# Nanobody mutations against a ketosteroid isomerase-like protein

This site on a ketosteroid isomerase-like protein from Streptosporangiales posed a mixed chemical problem. Its helices and loops offered greasy side chains and exposed backbone, flanked by both acidic and basic groups.

Target: MDVIRGYYDAMRHKSADELAELYAEDAVHEFPFRMDGMPEALHGREQIRAAYTATWGASPFDVTDVRDVVVHRGLDPEVFVSEHTVVGTVAGQVLSVPGLLVLRVRDGLIVHNRDYMDATAVTRIRQAA

Starting nanobody: QVQLVESGGGLVQAGDSLTLSCAASGRTETILNMGWFRQHPGKEREFVASISRIGGKTYYADSVKGRFTISRDDVKNMVYLQMNSLKPEDTAVYYCAADWVFGALRDPEDVDYWGQGTQVTVSS

All structures were modeled, so every effect on binding is a prediction rather than a measurement. Numbering is sequential along each chain, not an antibody scheme, and residues are the nanobody's unless marked as the target's. Each candidate was compared with its parent, the best design up to that point.

## Tyr59→Ala, Arg106→Gln, Asp112→Leu

Predicted binding for this candidate was far weaker than for the parent. Tyr59 in CDR2 had hydrogen-bonded to the backbone of target Gly37, while Arg106 and Asp112 in CDR3 had formed salt bridges with target Asp36 and Arg126. The replacements could supply none of these, and no reliable pose emerged.

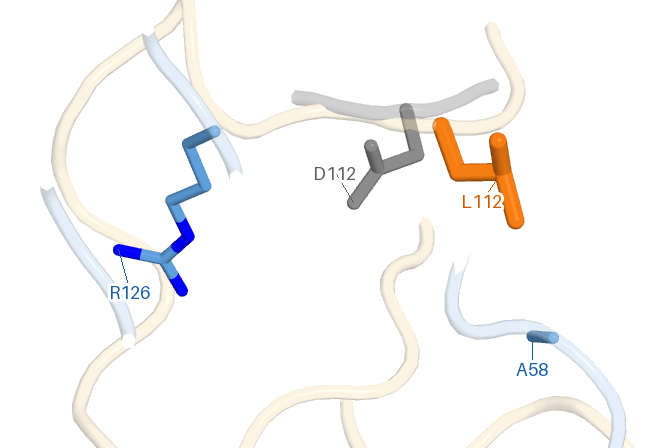
Asp112→Leu near target Ala58 and Arg126, with the old side chain gray, the new one orange and the target blue. The close-ups each come from a single predicted structure, whose polar contacts are dashed; the text follows the consensus of the predictions, so the two can differ.

## Glu29→Ser, Ser52→Thr, Arg53→Lys

In the model, these mutations seemed to help binding, and the candidate became the parent. Lys53 packed against target Ala54, which arginine had only grazed. Ser29 gave up glutamate's contact with target Thr53, and Thr52 brushed target Gly37.

Elsewhere, Leu32 gained target Thr55 and Ala58, and Trp100 gained target Ile125. Arg27 lost its hydrogen bond to target Gly57, and Thr30 lost its packing. Better nonpolar contact may explain the gain, but no single mutation could be credited.

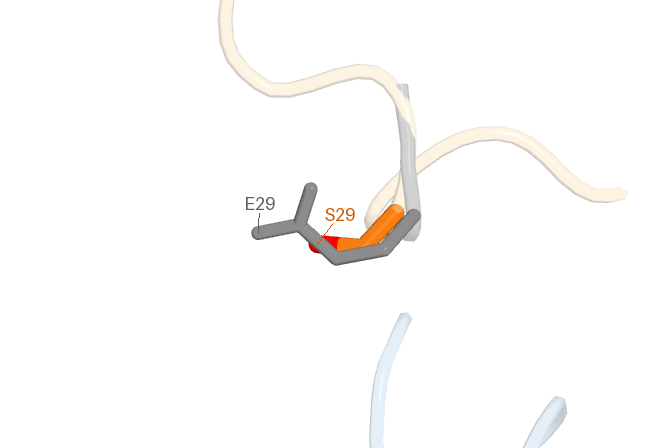
Glu29→Ser, with the old binder laid onto the new pose and no target residue near enough to draw.

## Tyr59→Phe, Phe102→Gly, Gly103→Ile

The prediction was a large loss, with no dependable pose. Phe102 in CDR3 had rested on target Phe31, Met38, Pro39 and Thr55, a largely hydrophobic patch that glycine could not cover. Losing the Tyr59 hydroxyl and adding bulk at 103, beside the target's Asp36–Met38 loop, may also have contributed.

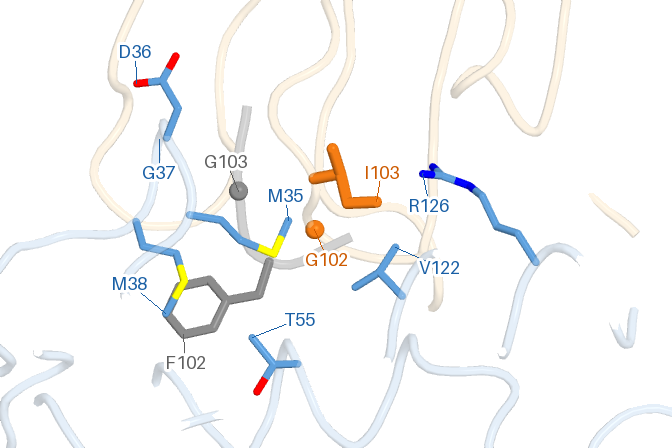
Phe102→Gly and Gly103→Ile laid onto the parent's pose, near target Asp36, Gly37, Met38 and Thr55.

## Ser29→Tyr, Lys57→Arg, Gly103→Arg

Computed binding was weaker than the parent's. Tyr29 and Arg57 made only glancing contacts, like their predecessors. Arg103 packed along target Met35 to Met38 but brought positive charge near target Arg126, a possible source of repulsion. Leu32 and Lys53 also lost packing, while Arg27 and Thr30 regained their starting contacts.

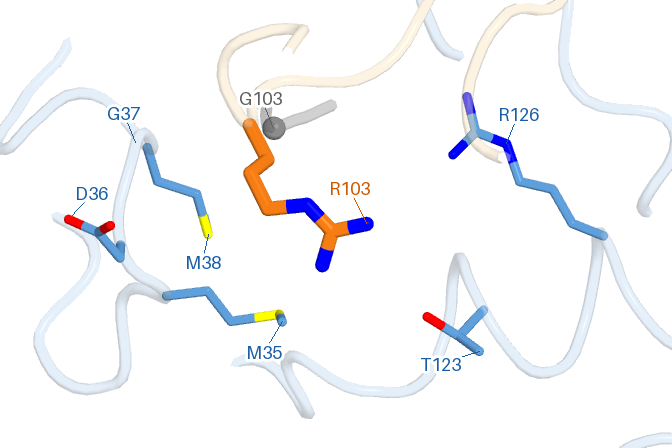
Gly103→Arg beside target Met35, Asp36, Gly37, Met38 and Arg126.

## Thr30→Trp

This CDR1 mutation seemed to hurt predicted binding. Threonine had grazed target Ala58, and the much larger indole only skimmed target Gly57 and Ala58. The bulk bought no real packing, though the contacts did not explain the loss.

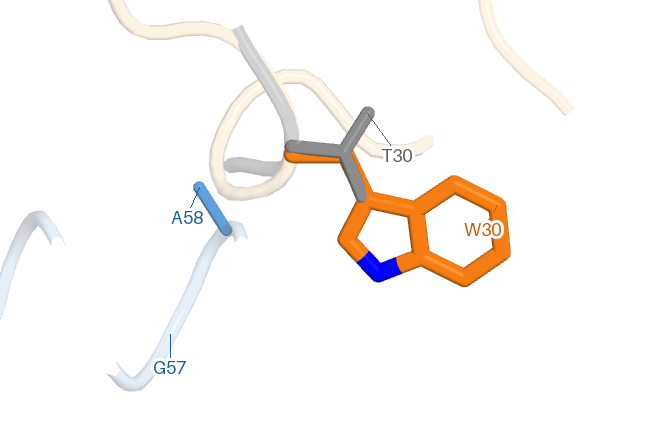
Thr30→Trp beside target Gly57 and Ala58.

## Tyr59→Arg

The modeled result was a large loss. Tyrosine had lain against target Gly37, whereas arginine merely brushed it and formed no salt bridge with neighboring target Asp36. A flat ring probably suited this exposed backbone better than a flexible chain. Contacts around Arg27, Thr30, Leu32 and Lys53 shifted as in the Gly103→Arg candidate.

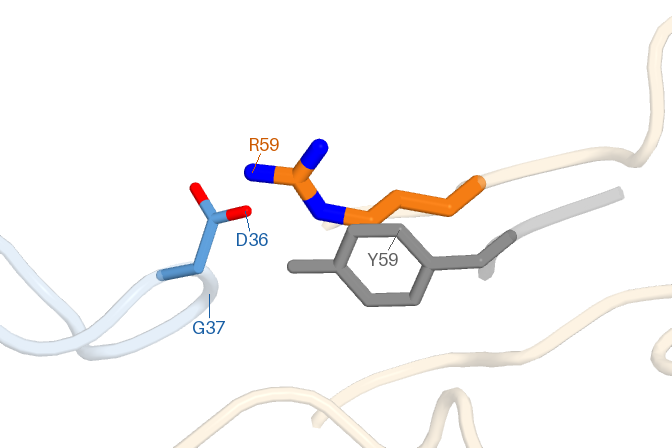
Tyr59→Arg beside target Asp36 and Gly37.

## Ile54→Asp

Binding was predicted to fall far below the parent's, and the complex could not be placed reliably. Ile54 in CDR2 had packed on target Pro39 and Ala51. A carboxylate there would likely shed water without finding a compensating partner.

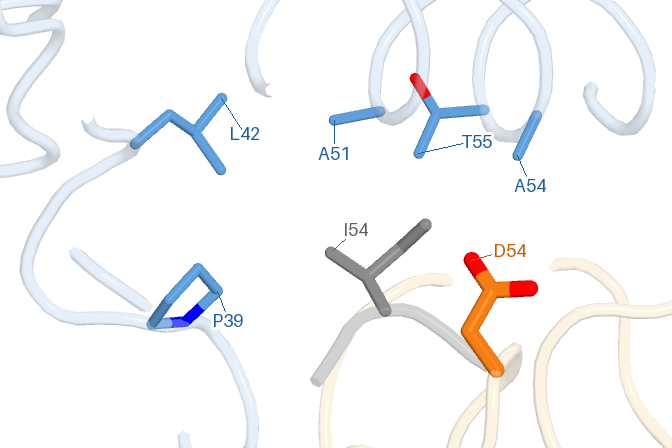
Ile54→Asp laid onto the parent's pose, near target Pro39, Leu42 and Ala51.

## Lys53→Arg, Lys57→Tyr, Tyr59→Arg

These CDR2 mutations seemed to hurt modeled binding badly, leaving the pose uncertain. In the parent, Lys53 had packed on target Ala54 and Lys57 had grazed target Gly37 and Met38. Tyr59→Arg had already been very costly alone, so the other two could not be judged.

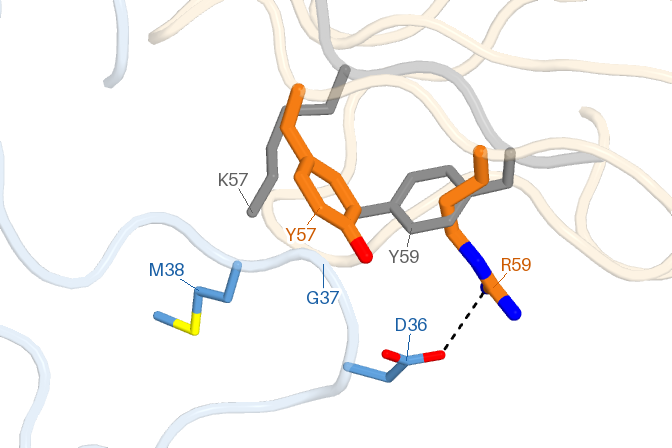
Lys57→Tyr and Tyr59→Arg near target Asp36, Gly37 and Met38.

## Trp100→Pro

The computed outcome was a large loss, without a trustworthy pose. Trp100 in CDR3 had spanned target Ala58, Ser59, Pro60 and Ile125. Proline offered much less surface and may also have distorted the loop.

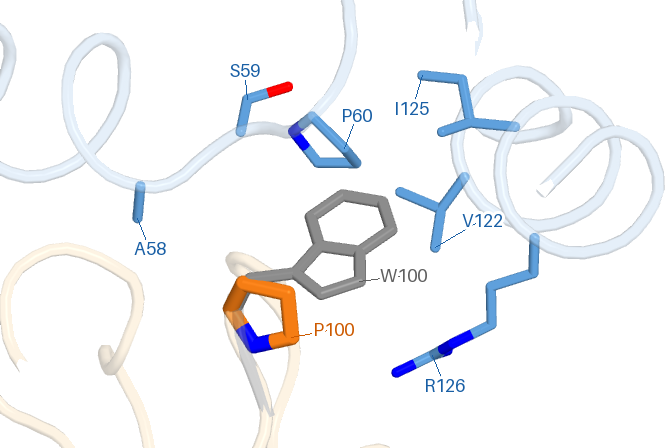
Trp100→Pro laid onto the parent's pose, near target Ala58, Ser59, Pro60 and Ile125.

## Thr30→Val, Thr52→Ser, Phe102→Thr

Expected binding was far weaker than the parent's, and no convincing complex formed. Thr30 and Thr52 had sat only lightly against target Ala58 and Gly37. Putting small, polar threonine on the patch around target Phe31 was therefore the likeliest cause, although it was not tested alone.

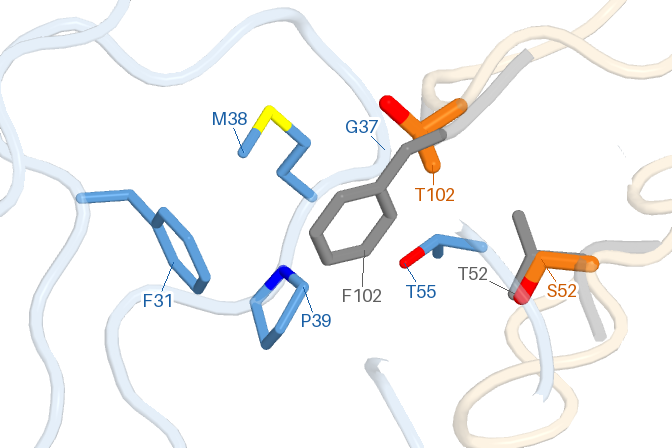
Phe102→Thr and Thr52→Ser laid onto the parent's pose, near target Phe31, Gly37, Met38 and Pro39.

## Ala104→Gln

This CDR3 mutation seemed to hurt predicted binding severely. Glutamine kept the backbone-to-backbone hydrogen bond with target Asp36 but lost alanine's packing on it, and the salt bridge from Arg106 to that aspartate disappeared. The longer side chain may have disturbed a close fit.

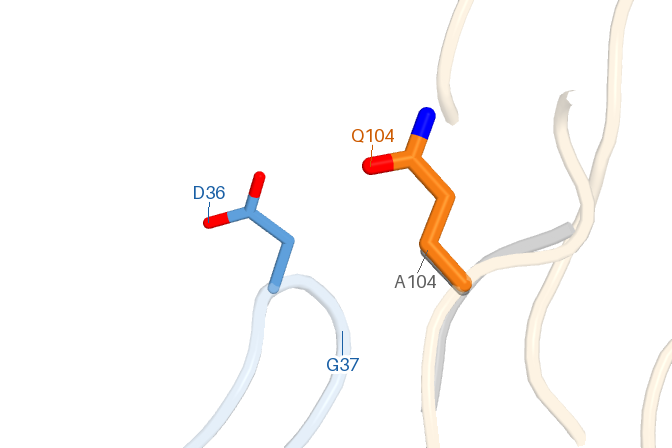
Ala104→Gln beside target Asp36 and Gly37.

## Phe102→Leu

The prediction was essentially no change, and the parent was kept. Leucine held target Phe31 and Pro39 but lost target Met38 and Thr55, suggesting that a sizeable aliphatic group could replace the ring. The contact shift around CDR1 and Lys53 seen with Tyr59→Arg recurred here, so that shift alone was probably not costly.

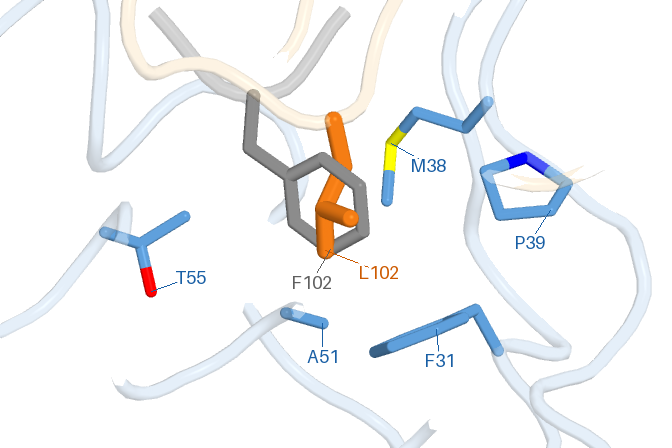
Phe102→Leu near target Phe31, Met38, Pro39 and Thr55.

## Leu32→Arg, Arg106→Val, Asp110→Leu

Modeled binding was far below the parent's, with no settled pose. Charge replaced Leu32, which had packed on target Ala54, Thr55 and Ala58. Nonpolar groups replaced the salt bridges from Arg106 to target Asp36 and from Asp110 to target Arg126. Any of these mismatches could have contributed.

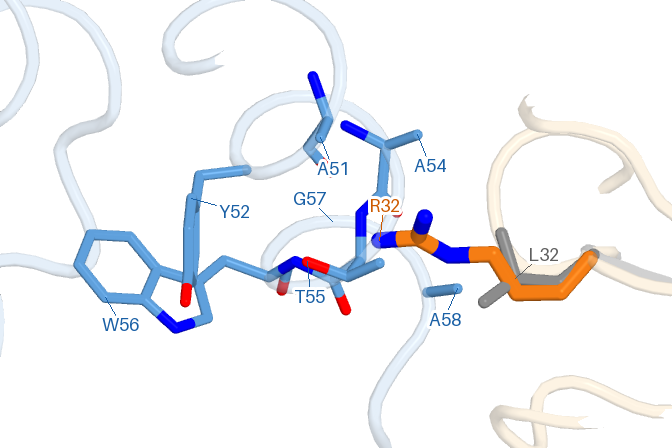
Leu32→Arg laid onto the parent's pose, near target Ala54, Thr55 and Ala58.

## Phe102→Asn

Asparagine seemed to hurt computed binding greatly. It kept contact with target Thr55 but lost target Phe31, Met38 and Pro39. Since similarly sized leucine had been tolerated, the patch appeared to need nonpolar character.

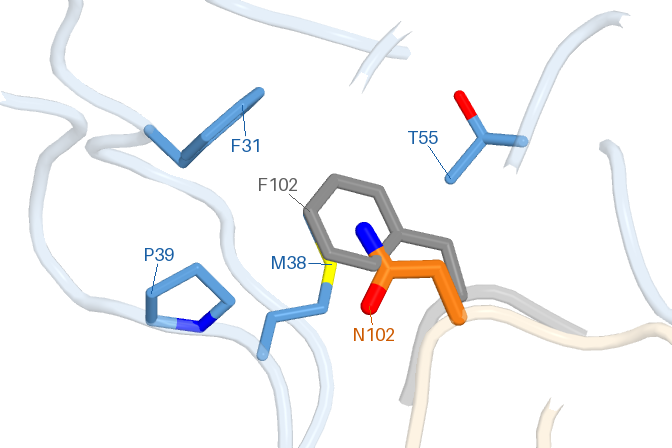
Phe102→Asn near target Phe31, Met38, Pro39 and Thr55.

## Thr30→Arg

The predicted result was a gain, and this candidate became the parent. Where threonine had only grazed target Ala58, arginine packed against it and hydrogen-bonded to the backbone of target Ser59. Unlike tryptophan, it had a flexible chain ending in hydrogen-bond donors, which plausibly let it reach that backbone.

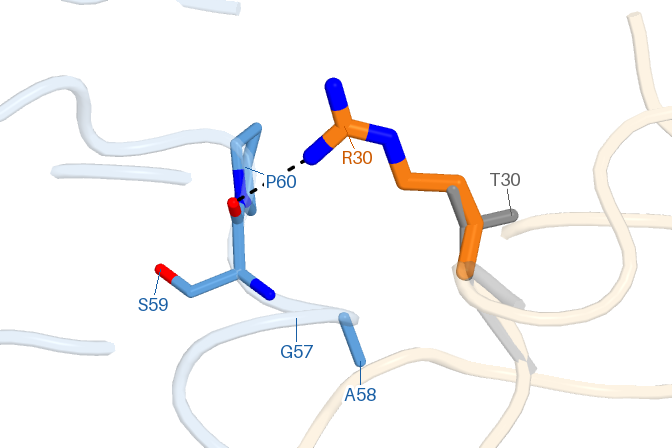
Thr30→Arg beside target Gly57, Ala58, Ser59 and Pro60.

## Arg106→Lys

Predicted binding was about level with the parent's, so Arg106 stayed. Lysine preserved the salt bridge with target Asp36, suggesting that positive charge mattered more than the group carrying it.

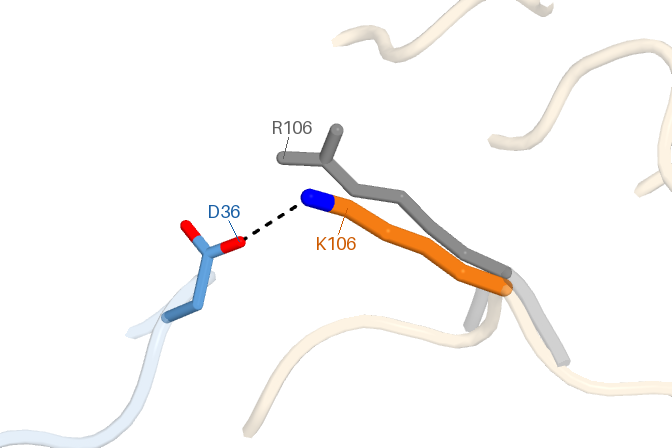
Arg106→Lys beside target Asp36.

## The resulting design

The best design carried Glu29→Ser, Thr30→Arg, Ser52→Thr and Arg53→Lys. It was predicted to bind far better than the starting nanobody, with a confidently modeled interface.

Final nanobody: QVQLVESGGGLVQAGDSLTLSCAASGRTSRILNMGWFRQHPGKEREFVASITKIGGKTYYADSVKGRFTISRDDVKNMVYLQMNSLKPEDTAVYYCAADWVFGALRDPEDVDYWGQGTQVTVSS

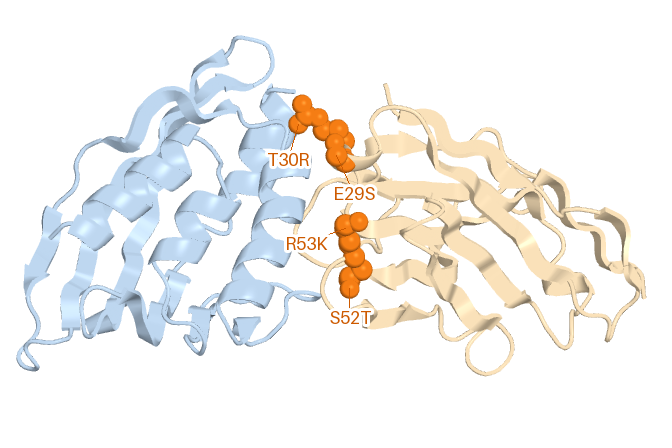
The final complex, with the target pale blue, the nanobody pale orange and side chains differing from the start as orange spheres.

## What the target wants

The predictions favored a hydrophobic core: phenylalanine or leucine at 102 against target Phe31 and Pro39, broad Trp100 over target Ala58 to Pro60 and Ile125, and Ile54 on target Pro39 and Ala51. Leu32 added packing on the target's Ala54 helix, though it was never changed alone.

Around that core, they favored Tyr59 against target Gly37, Arg30 reaching the backbone of target Ser59, and small Ala104 beside target Asp36. Arginine or lysine at 106 paired with that aspartate. Asp99, Asp110 and Asp112 paired with target Arg126 in the final model, although their individual contributions were not isolated.

The predictions disfavored polar groups at 54 or 102, proline at 100, arginine at 59, tryptophan at 30 and glutamine at 104. Less certainly, because the mutations came in combinations, they also argued against removing salt bridges or placing positive charge near target Arg126.